# Fitting a minibinder to an iron-molybdenum cofactor biosynthesis protein

The surface this binder covers is made mostly of loops, offering exposed backbone, small hydrophobic patches and several basic side chains. It belongs to a bacterial dinitrogenase iron-molybdenum cofactor biosynthesis protein, and the 64-residue minibinder lays two helices across it. All structures and binding changes described here are computational predictions, not experimental observations.

Target sequence: MKIAIPVDEKTLESNVCVSFGRTPYFLIYDVETKESIFIDNSAATSTGGAGIKAAQIIVDNKASALLTPRLGANAADVLKPAEIKIYKTATTSAKNNIDAFIDGKLPLLDEFHAGFHGHGGN

Starting binder: SIYFNLTQKEIREIMEIMRILQEIADALRYEIEKNPGSELAETLEKIYKEVEGILGDLYYILEN

In silico complex, binder last:
């Protein structure tokens, strides 16, 4: 089972990147072998559609799960048909989120951003 | 849908703003979970939701 995580640096000690589509790297972690691969995210410098393009990279790398702090509706529309489960990160540490995922402690991400409606005036 | 022509500098600057806000959101969540159901936790939950909303808006700017 392979899990994908947007990360700021090419190391397990990295923080989770706050932006899925603009992350410089994806960590691909194999839960069974405990191997880590870091891939460059070519979507990070896109003029538009970074989230959708990054989602396709995750699909192409055959991850079964994505751990991310947030995700847009357009990226989710790419990942869900590929049967990629999406989990909300609990902390900034990539390694701690991997451990929490393996322990079954991360919740499914159930909210996706579609526009400027996430910040209400109340 | 709204579309922004962001420079690479603008992308980096917005991501840095989001990193700061994410640290604030994490600190709020930590304080909320210390005394769940308390009046303080309920008030901090409202503040936390405001911060998450701002993070979501900045995210939308970056990824579209």
């Amino acid at each position: 089972m392979k899990i994908a995580i947007p990360v700021d640096e090419k190391t397990l000690e990295s923080n989770v990147c706050v932006s899925f589509g603009r992350t410089p790297y994806f960590l691909i972690y194999d839960v069974e072998t405990k191997e880590s691969i870091f891939i460059d995210n070519s979507a990070a410098t896109s003029t538009g559609g970074a989230g959708i393009k990054a989602a396709q990279i995750i699909v192409d790398n055959k991850a079964s799960a994505l751990l991310t702090p947030r995700l847009g509706a357009n990226a989710a529309d790419v990942l869900k048909p590929a049967e990629i489960k999406i989990y909300k990160t609990a902390t900034t540490s990539a390694k701690n989120n991997i451990d929490a995922f393996i322990d079954g402690k991360l919740p499914l991400l159930d909210e996706f951003h579609a526009g400027f409606h996430g910040h209400g005036g109340n | 849908s709204i579309y922004f022509n962001l420079t690479q500098k603008e992308i980096r600057e917005i991501m840095e703003i989001m990193r700061i806000l994410q640290e604030i959101a994490d600190a709020l969540r930590y304080e909320i979970e210390k005394n769940p159901g308390s009046e303080l936790a309920e008030t901090l939950e409202k503040i936390y939701k405001e911060v998450e909303g701002i993070l979501g808006d900045l995210y939308y700017i970056l990824e579209n």

Each variant is built on, and compared with, the best design so far, which I call the working design.

## The N-terminal loop and the edge of helix 1

The first variant changes binder Tyr3 to His and Asp26 to Tyr. Tyr3 only grazes target Gly48, as Asp26 does target Ala90 and Thr92. Together, the mutations make predicted binding stronger, and both are kept. His3 hydrogen bonds to the backbone of target Thr47. Tyr26 lies along target Thr89 through Thr92, hydrogen bonding to Thr89 and the Thr91 backbone, and binder Met15 picks up target Ser19. Better contact with these loops may explain the gain, but neither mutation can be credited separately.

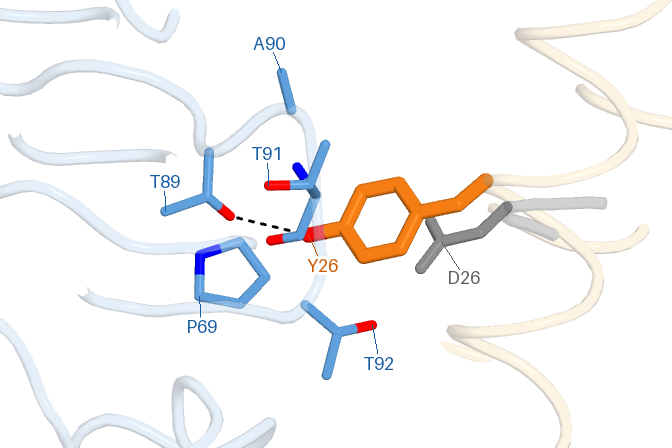
Asp26 to Tyr, with the old side chain in gray, the new one in orange, and target Pro69 and Thr89 through Thr92 in blue. Only one of the repeated predictions is pictured each time, with dashes for its possible hydrogen bonds; the text counts only contacts that most of the models share.

Next comes binder Phe4 to Tyr, where the phenylalanine brushes target Thr47 and Phe116. The prediction flags this as probably indistinguishable from the working design, so Phe4 stays. The tyrosine rests against Phe116, while binder Glu63 loses its packing against target Gly21. The added hydroxyl finds no target partner, which may be why little changes.

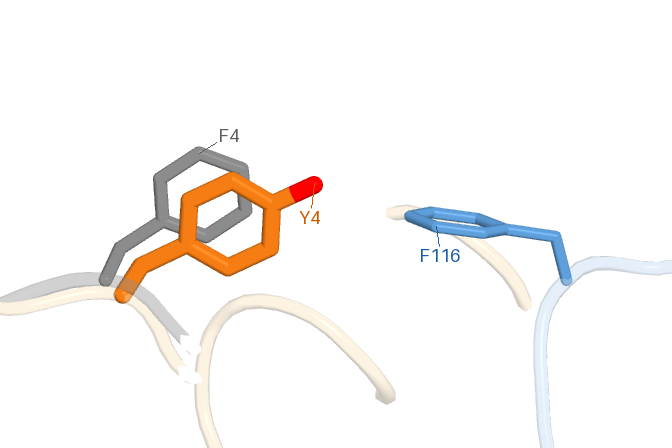
Phe4 to Tyr beside target Phe116.

## Around target Arg70 and Val18

Binder Leu55, which leans against target Arg70, becomes Glu. For this variant, predicted binding deteriorates, and Leu55 is retained. Glu55 keeps the packing and adds a salt bridge to Arg70, and binder Glu52, Leu62 and Glu63 gain contacts too. However, the hydrogen bonds from binder Gln22 to Arg70 and from binder Tyr26 to target Thr89 disappear. Possibly the salt bridge cannot repay the cost of stripping water from a carboxylate here.

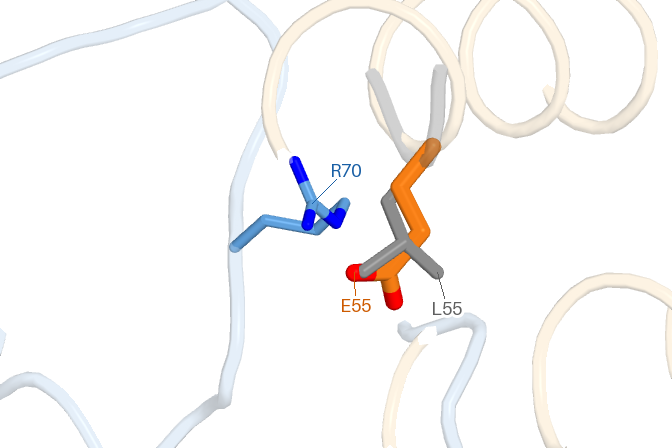
Leu55 to Glu next to target Arg70.

Binder Glu52 to Val replaces a residue that forms salt bridges with target Arg70 and Lys88. Introduced into this binder, it is a predicted setback and is dropped. Valine makes no lasting contact with the target, so the likely cost is the lost charge pairing with this basic patch.

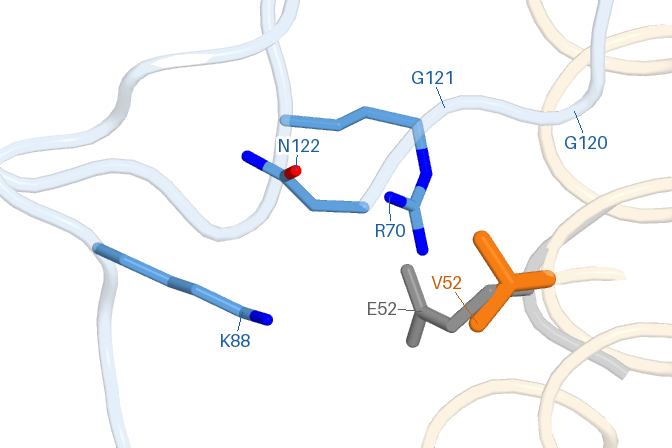
Glu52 to Val, with target residues including Arg70 and Lys88.

On helix 1, binder Met18 to Thr comes together with Glu23 to Ser. Met18 sits against target Val18, and Glu23 just reaches target Thr92. The computed effect on binding is detrimental, so neither is kept. Thr18 still touches Val18, while Ser23 has no stable partner. Binder Leu62 and Glu63 gain contacts, but binder Tyr59 stops packing against target Gly72. Both new residues are shorter and less helix-friendly than the originals, and either could be responsible.

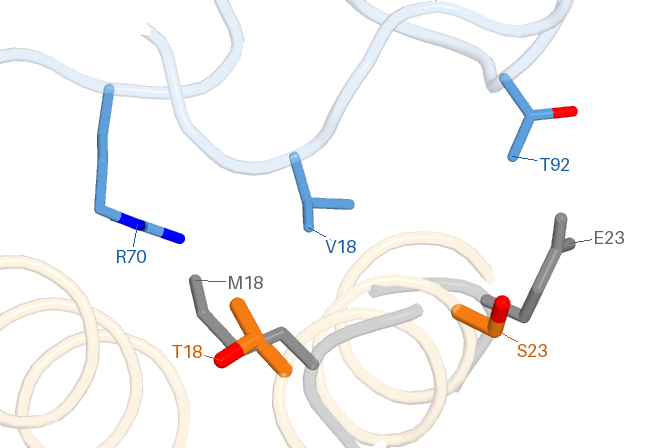
Met18 to Thr and Glu23 to Ser, with target Val18, Arg70 and Thr92.

Binder Tyr59 to Ile removes a ring that covers target Arg70, Leu71 and Gly72 and hydrogen bonds to the Gly72 backbone. The mutation makes modelled binding stronger and joins the working design. Ile59 nestles against target Ser19 and Arg70. Binder Met15 loses Ser19, but binder Leu62 now packs against target Arg22, and the backbone of binder Glu63 bonds to that of target Ala50 and Gly51. The smaller side chain may let helix 2 seat better, although similar Leu62 and Glu63 contacts also appear in variants that fare worse.

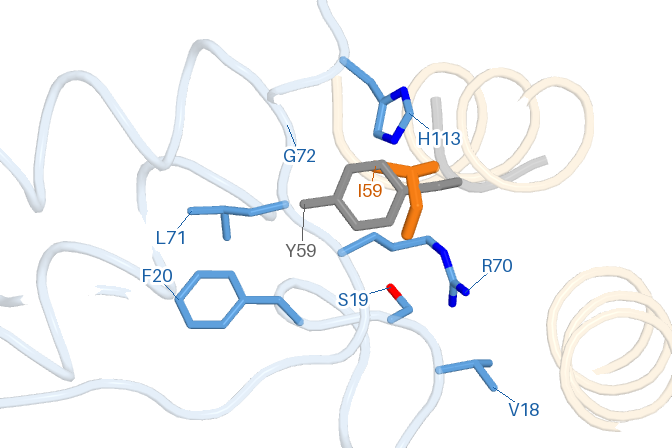
Tyr59 to Ile among target residues including Ser19, Arg70, Leu71 and Gly72.

## The glycine-rich loops and the periphery

Binder Ile2, in only glancing contact with target Phe116, becomes Glu. This is computed to be probably indistinguishable from the working design, and Ile2 stays. Glutamate skims the same ring just as lightly, suggesting that little depends on this side chain.

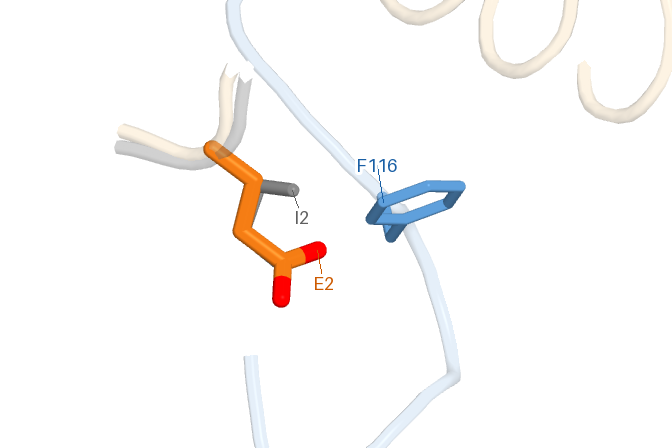
Ile2 to Glu near target Phe116.

The next variant pairs binder Ile11 to Glu with Glu63 to His. Ile11 rests on target Arg22. Glu63 hydrogen bonds to target Ser19 and the backbone of Phe20 and Gly21, packs against Gly21, and pairs its own backbone with that of target Ala50 and Gly51. Predicted binding deteriorates sharply, and the pair is discarded.

Glu11 forms a salt bridge with Arg22. His63 keeps the bonds to Ser19 and Gly21 but loses Phe20, and its backbone switches to target Gly49. Binder Gln8 also lets go of target Thr45, and binder Tyr60 of target Ala114. This variant alone cannot divide the loss between the mutations.

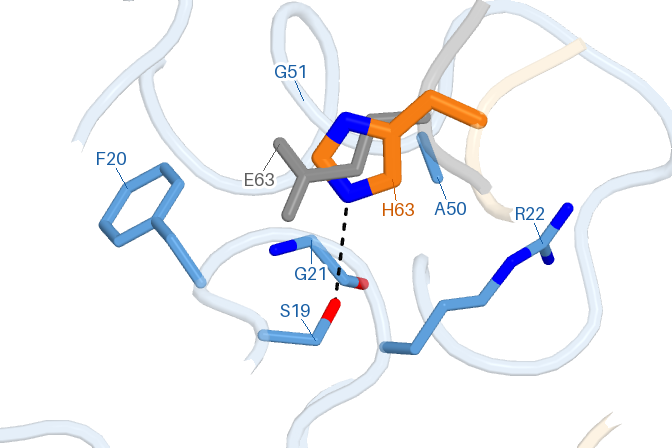
Glu63 to His, with target Ser19 through Arg22, Ala50 and Gly51.

Binder Glu33 to Lys reverses the charge of a residue with no persistent target contact. In this binder it is predicted to be a neutral change, and it is not carried forward. Lysine finds no partner either, presumably because the position lies too far from the target.

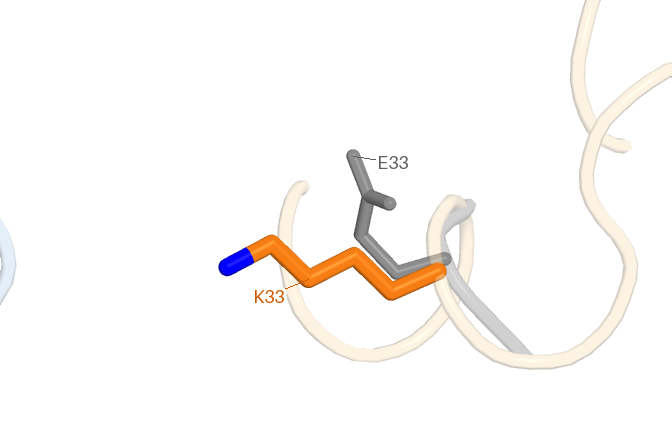
Glu33 to Lys, with no target residue close enough to draw.

Binder Leu55 to Phe and Glu63 to Leu together alter the residue against target Arg70 and the one bonded to the target's Ser19 loop. The predicted effect is strongly detrimental, and neither is kept. The variant cannot be placed reliably on the target, so there are no new contacts to interpret.

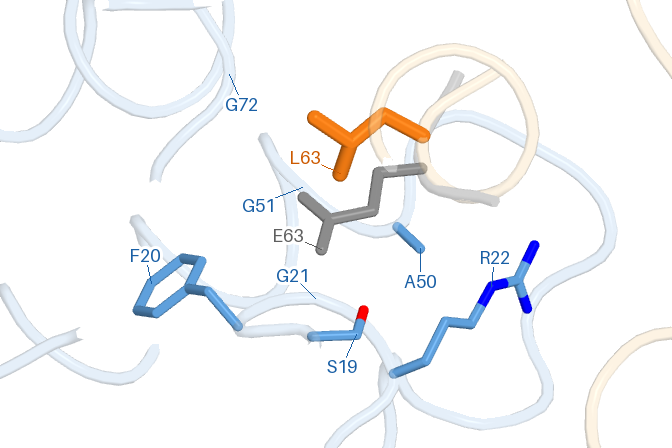
Glu63 to Leu in the double variant, laid onto the earlier design's pose, with target Ser19 through Arg22, Ala50, Gly51 and Gly72.

Binder Glu63 to Leu on its own removes the carboxylate that engages target Ser19, Phe20 and Gly21. It makes predicted binding far weaker and is rejected. Again no trustworthy bound arrangement emerges, plausibly because a leucine side chain cannot accept the loop's hydrogen bonds. This mutation is enough for a large loss, which leaves the effect of Phe55 unknown.

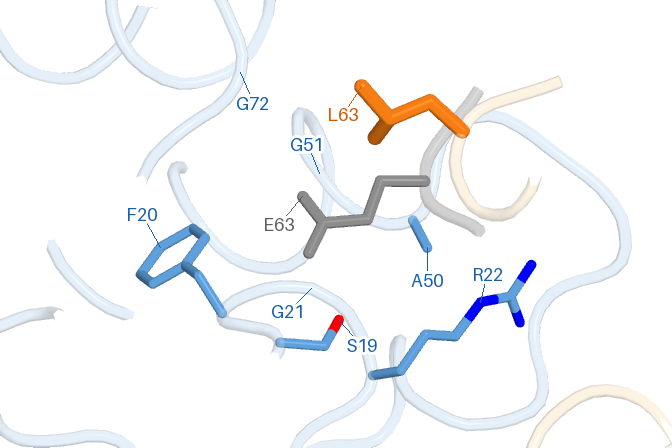
Glu63 to Leu alone, laid onto the earlier design's pose, with target Ser19 through Arg22, Ala50, Gly51 and Gly72.

Binder Glu63 to His, now alone, puts a polar ring into the same hydrogen-bond network. The prediction flags it as probably far looser than the working design, so Glu63 stays. Histidine packs against target Phe20, Gly21, Ala50 and Gly51 and still bonds to Ser19 and Gly21. The bond to the Phe20 backbone goes, however, along with contacts made by binder Gln8, Tyr60 and Asn64. The loop probably favors a carboxylate, which can accept hydrogen bonds from several directions at once in a way histidine cannot.

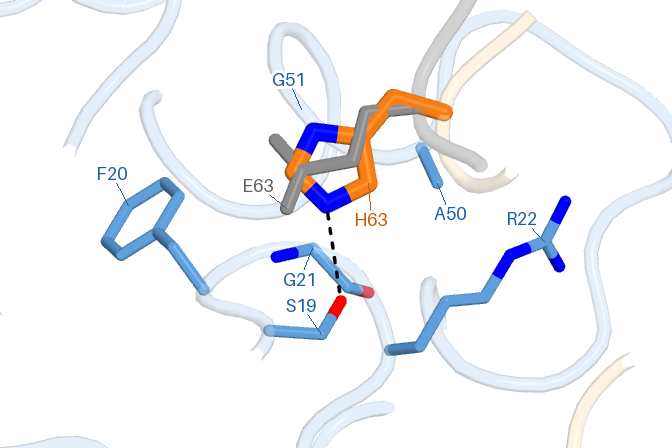
Glu63 to His alone, beside target Ser19 through Arg22, Ala50 and Gly51.

## The threonine-rich loop and the middle of the helices

Binder Tyr26 to Ser is combined with Glu50 to Gln. Tyr26 lies along target Thr89 through Thr92, whereas Glu50 has no consistent partner in the working design. Predicted binding persists about unchanged, and neither mutation is adopted. Ser26 only grazes Thr92, and Gln50 remains unengaged. Unless the mutations offset each other, the tyrosine contributes less than its contacts suggest.

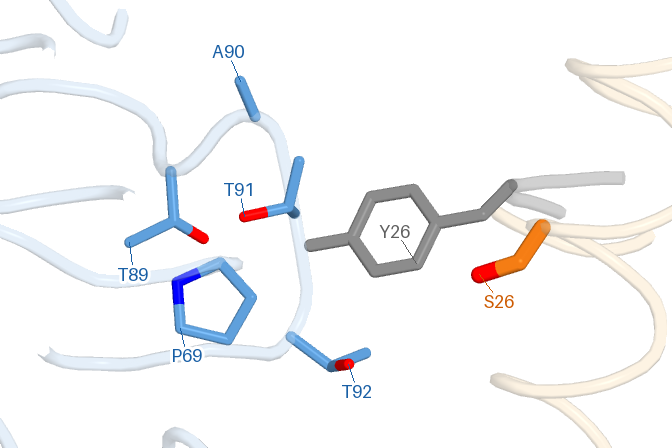
Tyr26 to Ser, with target Pro69 and Thr89 through Thr92.

Binder Glu52 to Gly comes with Gly53 to His. Glu52 here forms a salt bridge with target Arg70, while Gly53 has no regular contact. The pair is a predicted setback for binding and is dropped. Gly52 merely brushes target Arg70 and His113, and His53 finds nothing to hold. Binder Tyr48 gains a hydrogen bond to target Lys88, but binder Ile59 loses target Ser19. Removal of the acid is a likely cause, as with Val52, though His53 may contribute.

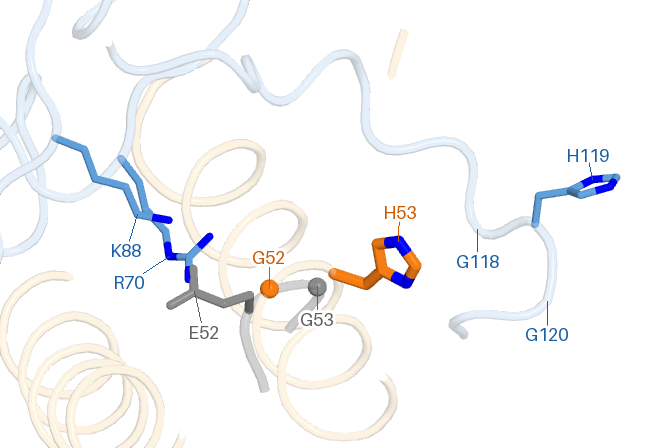
Glu52 to Gly and Gly53 to His, with target Arg70, Lys88 and Gly118 through Gly120.

Binder Tyr26 to Asn changes only the residue that spans target Thr89 through Thr92. It makes computed binding essentially no different, so Tyr26 remains. Asn26 keeps just a light touch on Thr92. Like the serine variant, this suggests that the ring is dispensable in this background, and it cautions against crediting Tyr26 for the gain it shares with His3.

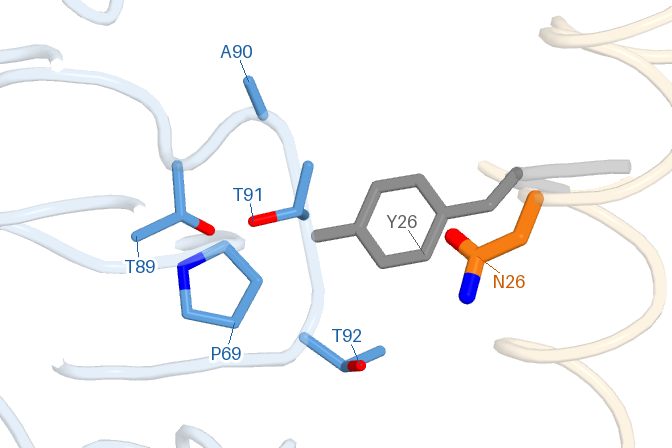
Tyr26 to Asn, with target Pro69 and Thr89 through Thr92.

Binder Ile20 to Pro alters a helix 1 position with no sustained target contact. It is predicted to be probably tighter than the working design and is carried forward. Pro20 does not engage the target either, but binder Met15 gains packing against target Val18 and Ser19, and binder Arg19 bonds to the backbone of target Val16. Proline usually disrupts helices. Here a bend might bring its neighbors closer to the target, though the contacts do not establish that.

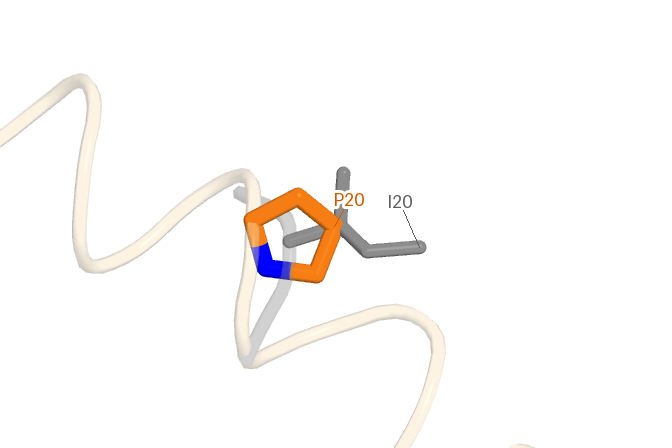
Ile20 to Pro, with no target residue near enough to draw.

Binder Ile54 to Val trims a side chain that only skims target His117. Predicted binding stays about the same, and Ile54 is retained. Valine makes the same faint contact, so the extra carbon seems to matter little to the interface.

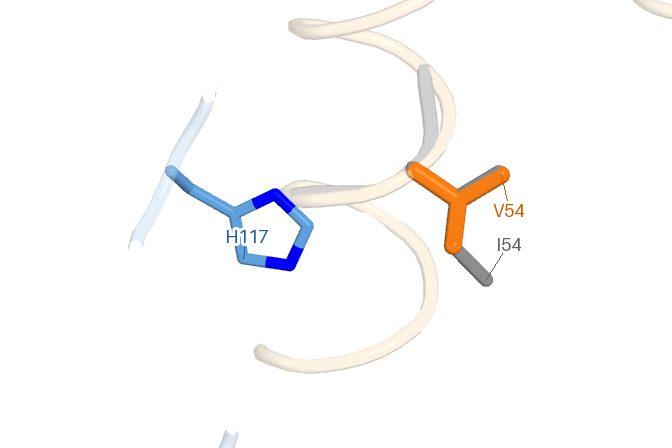
Ile54 to Val near target His117.

## The interface as a whole

The best design overall carries Tyr3 to His, Ile20 to Pro, Asp26 to Tyr and Tyr59 to Ile. It is predicted to bind far better than the starting binder, and its interface is modelled with confidence.

Final binder: SIHFNLTQKEIREIMEIMRPLQEIAYALRYEIEKNPGSELAETLEKIYKEVEGILGDLIYILEN

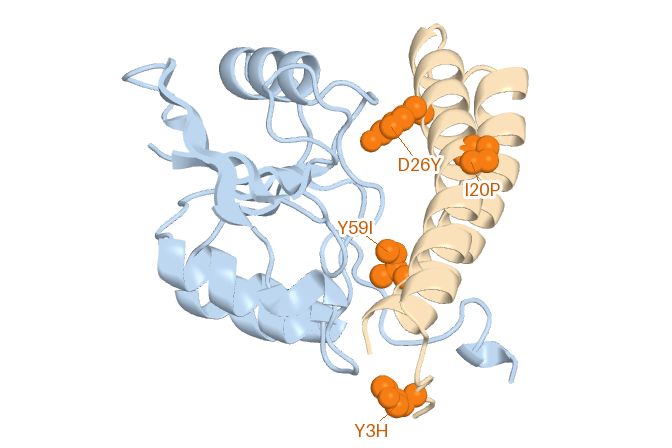
The whole final complex, with the target in pale blue, the binder in pale orange and the side chains that differ from the start as orange spheres.

Above all, the predictions favor glutamate at binder position 63, hydrogen bonding into the target loop from Ser19 to Gly21. Around target Arg70, they favor an acid at binder position 52, leucine over glutamate at 55, and the compact isoleucine over tyrosine at 59.

In the modelled complex, binder Met15 and Met18 cover target Val18, and binder Asp57, Tyr60 and Ile61 gather around target Phe116, although none of these is varied alone. Proline at binder position 20 is favored, apparently indirectly, and should not be taken as a general rule for helices. His3 is supported only in combination with Tyr26. Binder positions 2, 4, 26, 33 and 54 tolerate the single substitutions tried.

The predictions argue against leucine or histidine at binder position 63, removing the charge at 52, adding an acid at 55, and shortening Met18 and Glu23 together. On this surface, a new salt bridge or extra packing is not enough by itself to improve predicted binding, so keep Glu52 and Glu63 paired with the target and fit the nonpolar side chains around them.